Engineer: The target is a PAS domain-containing protein from Cyanophyceae.

Target sequence: MSDSWTPGAVDALRQQHNLPFVRTDAQGKVVEFNDRFRLIYGWDDRLVGQTIGMILPESFRELHHAGFSRFKLTETSKLLDHPLELATICSNGAEIRSEHFIVAECSDSGGWSFAATLRPLEGPHAC

Starting binder: SYELANYFAIAVWYVFALGAPLSDEAREVYREIMEKMQKGPESEETRKEIMKLLKKFLELVQQ

Structure prediction before any mutation:
Amino acid sequence: MSDSWTPGAVDALRQQHNLPFVRTDAQGKVVEFNDRFRLIYGWDDRLVGQTIGMILPESFRELHHAGFSRFKLTETSKLLDHPLELATICSNGAEIRSEHFIVAECSDSGGWSFAATLRPLEGPHAC
Amino acid sequence: SYELANYFAIAVWYVFALGAPLSDEAREVYREIMEKMQKGPESEETRKEIMKLLKKFLELVQQ
């Protein structure tokens, strides 16, 4: 069995060089991100090895509202085909409302990896 | 097809963002999801079961 989950899903996102991209290991520790992510959200290489939670809102309210609002609006399928909208934390502590398109990939050995491309919404500029 | 993958990725993103320990119930549901996902959702009935668990997980983490 060569494919156990969405094989190549992480690579597909990584190849979108014009979008901010970040990837984590199975424990949510950042293992890589691209230049676009650095430019928009301000993080540098010190983010590698840190939890992806550093760029995610601490409040359940933001994650809850984004998920519930989109889930309710679609009542099923539209949310499932569209990115998750979240406040996203820059290195300077500022927030940029962004769409996270999140994928998961499992290797044949059972190791999970998670990745996202981000698209900043509203807001006048990068951090 | 992609529905299950998207909900799973969202649930995992929630786990990473929470920072605090999940409740015992949420942790048990998350463990069951991970077990079933690792085995592969080969049937429509299994996929529906996993989706039900994912929705329950998201409900539990709201509390």
């Amino acid at each position: 069995m060569s494919d156990s989950w969405t094989p190549g899903a992480v690579d597909a996102l990584r190849q979108q060089h014009n979008l901010p991209f970040v990837r984590t290991d199975a424990q949510g520790k950042v293992v890589e991100f691209n230049d676009r992510f650095r430019l928009i959200y301000g993080w540098d290489d010190r983010l590698v090895g840190q939890t992806i939670g550093m760029i995610l809102p601490e409040s359940f309210r933001e994650l809850h509202h984004a998920g519930f609002s989109r889930f309710k609006l679609t009542e099923t399928s539209k949310l499932l085909d569209h990115p998750l909208e979240l406040a996203t934390i820059c290195s300077n502590g500022a927030e940029i409302r962004s769409e996270h398109f999140i994928v998961a990939e499992c290797s044949d050995s059972g190791g999970w990896s998670f990745a996202a491309t981000l698209r900043p919404l509203e807001g006048p500029h990068a951090c | 097809s992609y529905e299950l993958a998207n909900y799973f990725a969202i649930a995992v993103w929630y786990v990473f963002a929470l920072g605090a320990p999940l409740s015992d119930e949420a942790r048990e549901v998350y463990r069951e999801i991970m077990e079933k996902m690792q085995k592969g959702p080969e049937s429509e009935e299994t996929r529906k079961e996993i989706m039900k668990l994912l929705k329950k997980f998201l409900e539990l983490v709201q509390q």

Analyst: All structures here are modeled, so every effect on binding is a prediction, not a measurement.

Engineer: What happens with arginine in place of Tyr2 and histidine in place of Tyr7, in the binder's first helix?

Analyst: The predicted effect is negative, so the starting design remains the baseline. Binder Tyr7 lies against target Phe71 and Leu80, while Tyr2 only grazes the target. Losing that Tyr7 packing could be the cost, but the variant cannot be placed reliably, so its contacts are unknown.

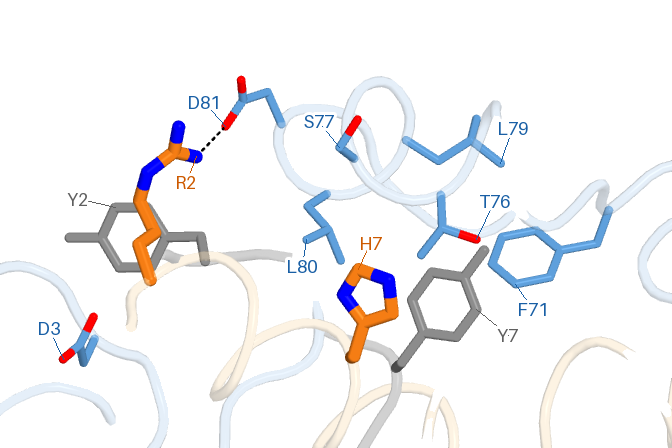
Histidine in place of Tyr7 and arginine in place of Tyr2, with old side chains gray, new ones orange and target residues, including Phe71 and Leu80, blue. In every panel, a dashed line is a polar contact in that particular model; the text follows the consensus of the predictions, so the two can differ.

Engineer: And phenylalanine in place of Leu58, in the third helix?

Analyst: The predicted effect is strongly positive, and this becomes the baseline. The leucine has no consistent contact, whereas the ring reaches target His64 and Phe68. The binder shifts and its Gln62 loses target His64, but the new aromatic packing seems to outweigh that.

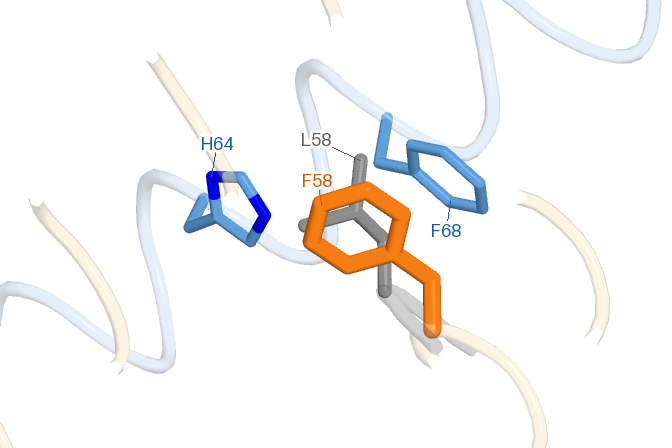
Phenylalanine in place of Leu58, with target His64 and Phe68.

Engineer: What about phenylalanine in place of Tyr14 and threonine in place of Phe16, both in the first helix?

Analyst: Their predicted effect is strongly negative, and neither is kept. Threonine retains target Gly28 and Ile52 but loses Ala26, Gln27 and Phe114. The binder repositions, its residue 14 trading target Phe60, Arg61 and His64 for Leu63 and Phe68. The short threonine probably leaves a gap, though either change could contribute.

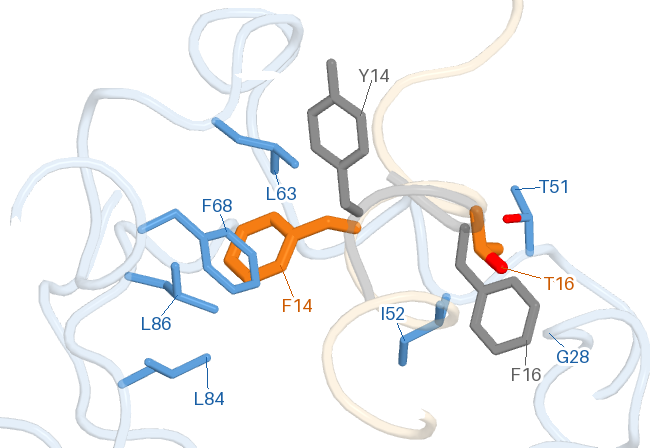
Threonine in place of Phe16 and phenylalanine in place of Tyr14, with target Gly28, Ile52, Leu63 and Phe68.

Engineer: How does tryptophan in place of Ala9, in the same helix, fare?

Analyst: It has a large negative predicted effect, so alanine stays. Its methyl group rests on Ile102 in a target strand. No dependable binding arrangement emerges for the variant, and my inference is that an indole has no room so close to the sheet.

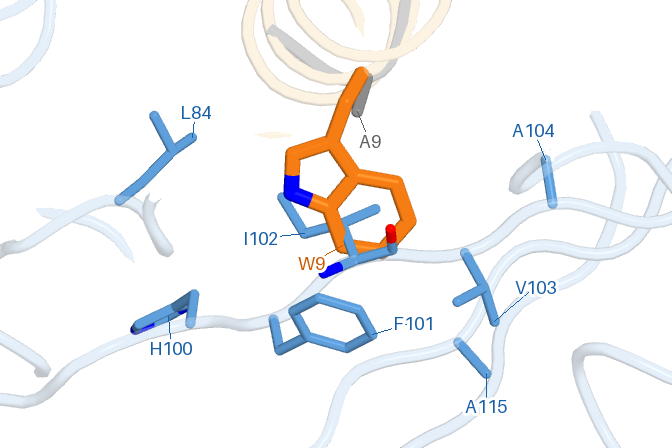
Tryptophan in place of Ala9, overlaid on the baseline's pose, with target Ile102, Val103 and Ala104.

Engineer: Suppose the binder has arginine in place of Asn6, alanine in place of Val12 and, in the second helix, alanine in place of Gln38.

Analyst: The predicted effect is positive, and all three join the baseline. Binder Asn6 hardly reaches the target, but arginine hydrogen-bonds to the backbone of target Leu80 and Ile102 and lies along Leu80 and Phe101. Binder Ala12 keeps target Phe114, while Ala38 gives up packing against Cys106 and Trp112. The binder resettles, its Ala9 gaining target Val103 and Ala104. Longer reach at 6 and less bulk at 12 could both help, but their contributions cannot be separated.

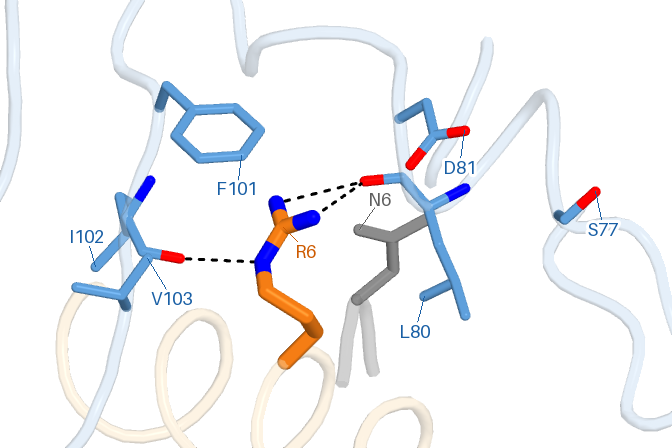
Arginine in place of Asn6, with target Leu80, Phe101 and Ile102.

Engineer: What of isoleucine in place of Leu4 and glutamine in place of Leu60?

Analyst: The predicted effect is neutral, and the baseline stands. Either hydrophobic isomer at position 4, early in the first helix, meets target Trp5. Position 60, in the third helix, has no lasting target contact before or after.

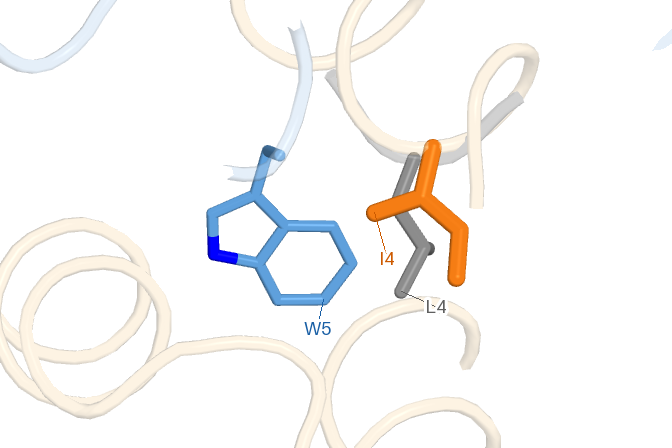
Isoleucine in place of Leu4, with target Trp5.

Engineer: And tyrosine in place of Trp13, in the first helix?

Analyst: Here the predicted effect is negative, so tryptophan stays. It sits among target Ile52, Leu56, Ile102 and Ala116 and hydrogen-bonds to His100. Tyrosine also makes that bond and adds packing with Leu86 and His100, but loses Ala116. The broader indole probably fills this hydrophobic pocket better.

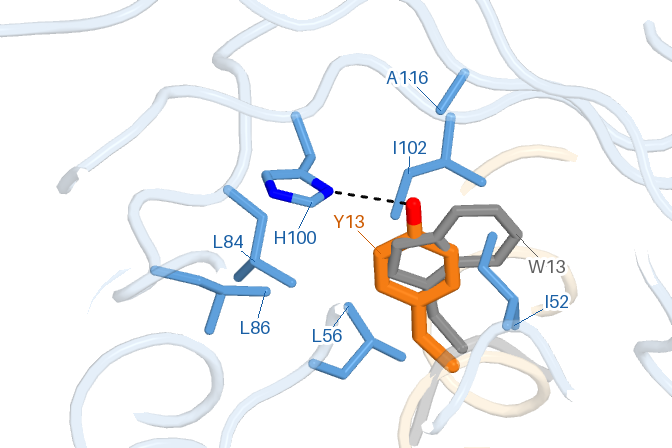
Tyrosine in place of Trp13, with target Ile52, Leu56, His100, Ile102 and Ala116.

Engineer: What does arginine in place of Glu3 do, near the start of that helix?

Analyst: Predicted binding is essentially unchanged, so the baseline keeps Glu3. Both side chains lean on target Leu80, and arginine adds a hydrogen bond to the backbone of target Glu75. Reversing the charge here seems to matter little.

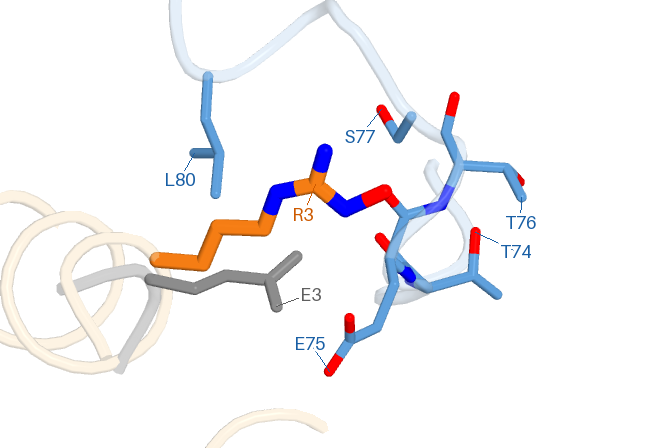
Arginine in place of Glu3, with target Glu75 and Leu80.

Engineer: How about leucine in place of Glu3 with lysine in place of Phe8?

Analyst: The pair has a strongly negative predicted effect and is dropped. Binder Phe8, in the first helix, lies against target Trp112 and Phe114, which lysine only skims. Leucine likewise just brushes target Leu80, and the binder moves, its Leu4 losing target Trp5. Replacing a ring with a charge on that aromatic patch is a plausible cause, though it is not isolated.

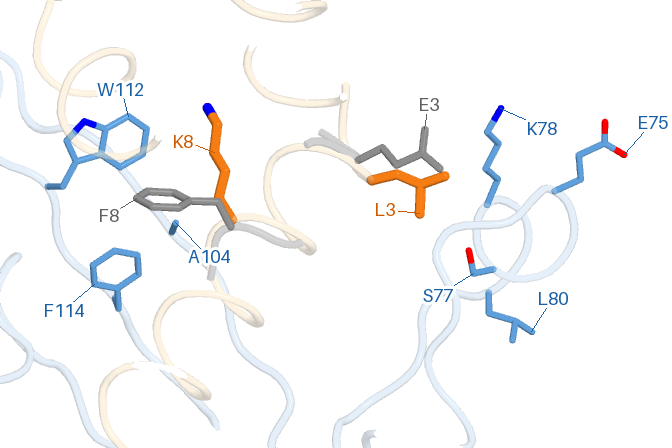
Lysine in place of Phe8 and leucine in place of Glu3, with target Leu80, Trp112 and Phe114.

Engineer: Take aspartate in place of Glu3, asparagine in place of Phe16 and phenylalanine in place of Tyr30.

Analyst: The predicted effect is negative and large, and none is kept. Aspartate still meets target Leu80, and second-helix residue 30 loses only a faint touch on target Phe114. Asparagine keeps target Gly28 and gains a backbone hydrogen bond with Thr51, but loses Gln27, Ile52 and Phe114. A small polar residue is probably a poor substitute for a ring there, although the other changes may contribute.

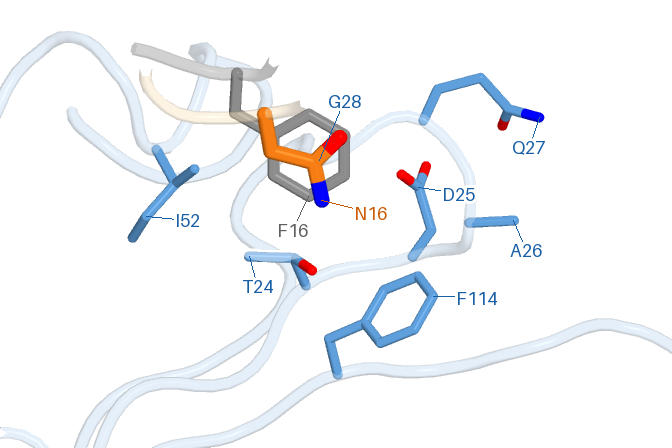
Asparagine in place of Phe16, with target Gln27, Gly28, Ile52 and Phe114.

Engineer: What follows from glycine in place of Ala9, leucine in place of Ala12 and arginine in place of Lys55?

Analyst: A strongly negative predicted effect, leaving the baseline as it is. Glycine loses nearly all of alanine's contact with target Ile102, Val103 and Ala104, and tends to destabilize helices. Leucine still meets target Phe114, while the third-helix arginine gives up lysine's contact with target Leu73. Looser packing against the sheet may matter, but no single change can be blamed.

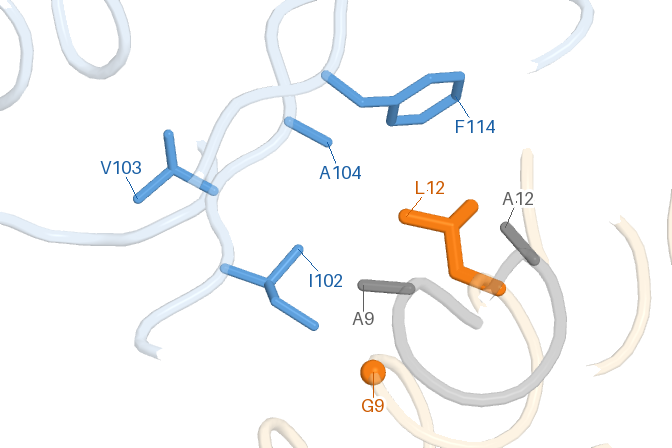
Glycine in place of Ala9 and leucine in place of Ala12, with target Ile102, Val103, Ala104 and Phe114.

Engineer: And methionine in place of Phe16 with alanine in place of Val61?

Analyst: Their predicted effect is negative, so both are set aside. Methionine holds target Gln27, Gly28 and Ile52 but misses Phe114, as threonine and asparagine do, which suggests that the contact between rings matters. Third-helix residue 61 has no regular target partner either way, though an indirect effect is possible, since binder Met51 and Lys55 lose target Leu73.

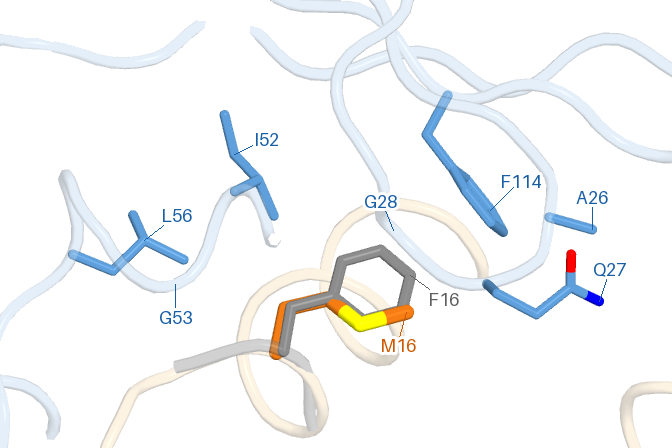
Methionine in place of Phe16, with target Gln27, Gly28, Ile52 and Phe114.

Engineer: What if histidine in place of Tyr7 accompanies tyrosine in place of Trp13?

Analyst: The predicted effect is strongly negative, and the baseline holds. Histidine keeps target Leu80 but loses Phe71 and a hydrogen bond to the Lys72 backbone. Binder Tyr13 bonds to target His100 but lacks Ile52 and Ala116. Since that tyrosine alone costs less, histidine appears to add to the damage.

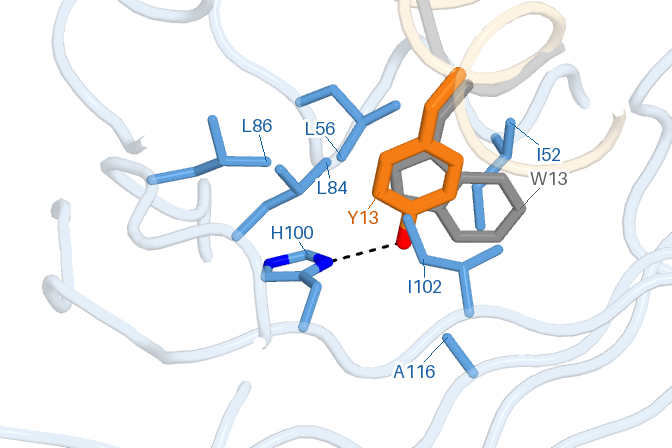
Tyrosine in place of Trp13, with target Leu56, Leu86, His100 and Ile102.

Engineer: How does the binder fare with phenylalanine in place of Ser1 and methionine in place of Tyr7?

Analyst: This variant's predicted effect is negative, and it is not adopted. Either residue at the binder's tip only grazes target Trp5. Methionine touches target Thr76 and Leu80 but, like histidine, loses Phe71 and the bond to the Lys72 backbone. That is consistent with a preference for tyrosine's ring and hydroxyl.

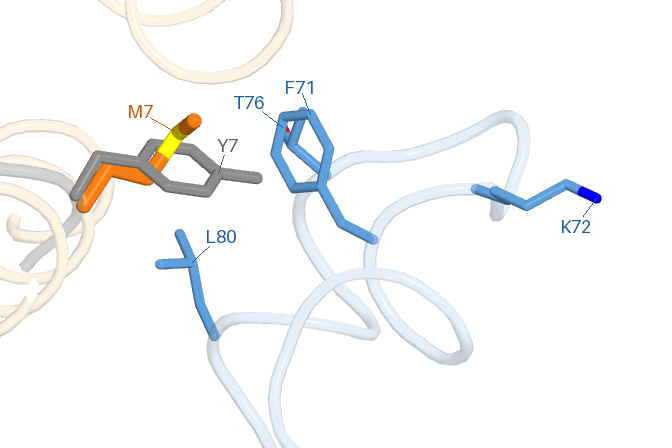
Methionine in place of Tyr7, with target Phe71, Lys72, Thr76 and Leu80.

Engineer: What about leucine in place of Trp13 and phenylalanine in place of Gly40, a loop residue?

Analyst: Together they have a large negative predicted effect, and neither is kept. The variant's position on the target is too uncertain to assign contacts. Leucine would fill less of the pocket and cannot form tryptophan's hydrogen bond to target His100. Replacing the glycine, which scarcely meets target Trp5, might also strain the loop.

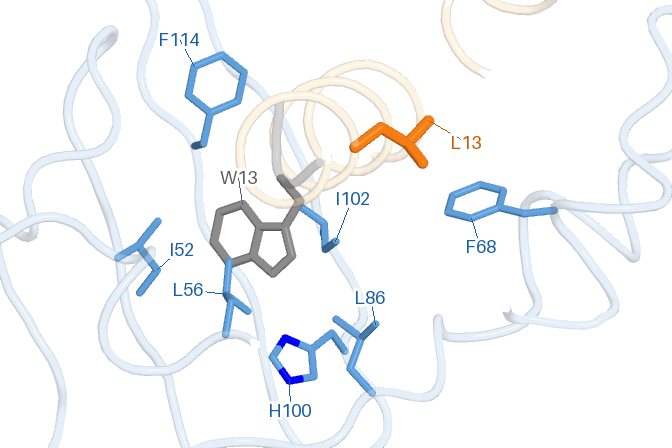
Leucine in place of Trp13, overlaid on the baseline's pose, with target Ile52, Leu56, His100 and Ile102.

Engineer: And arginine in place of Glu3 together with arginine in place of Pro21, in the loop after the first helix?

Analyst: The predicted effect is positive, and both enter the baseline. Proline has no stable target contact, but binder Arg21 lies against target Glu58, forming a salt bridge and a hydrogen bond to its backbone. Binder Arg3 keeps the contact with target Leu80. Because that change alone is neutral, the gain probably comes from Arg21.

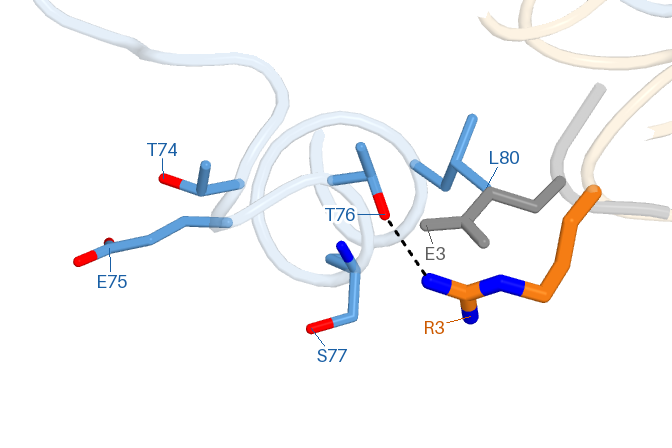
Arginine in place of Glu3, with target Glu75, Ser77 and Leu80.

Engineer: Which design is best overall?

Analyst: That variant, which is predicted to bind far better than the start. It carries arginine in place of Glu3, Asn6 and Pro21, alanine in place of Val12 and Gln38, and phenylalanine in place of Leu58.

Its sequence: SYRLARYFAIAAWYVFALGARLSDEAREVYREIMEKMAKGPESEETRKEIMKLLKKFFELVQQ

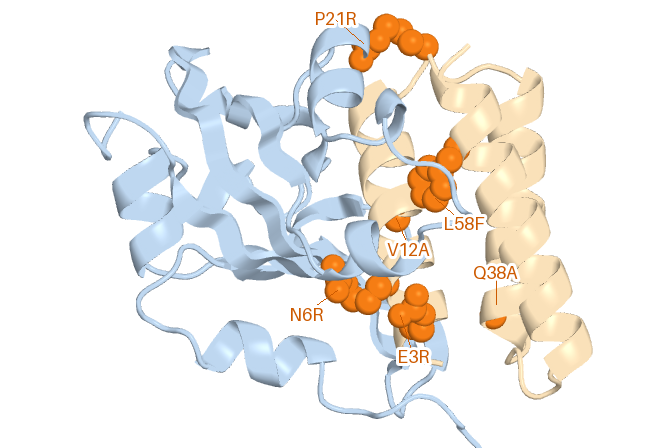
The whole final complex, with the target pale blue, the binder pale orange and side chains that differ from the start as orange spheres.

Engineer: What does this target want from a binder?

Analyst: The predictions favor a first helix with large aromatic side chains around small ones. Binder Trp13 fills the hydrophobic pocket beside target His100, Phe16 covers target Ile52 and Phe114, Phe8 meets target Trp112 and Phe114, and Tyr7 offers a ring and a hydrogen bond near target Leu80. Alanine suits binder position 9 against the sheet and is accommodated at 12.

Around that core, they favor an aromatic ring at binder position 58 against target Phe68, probably arginine at 21 opposite target Glu58, and possibly arginine at 6 to reach the target backbone. Binder position 3 accepts either charge, and position 4 takes leucine or isoleucine.

They argue against great bulk at binder position 9 and a smaller residue at 13. With less certainty, because those changes come in combinations, they also disfavor glycine at 9, lysine at 8, and replacing Tyr7 or Phe16 with smaller or nonaromatic side chains.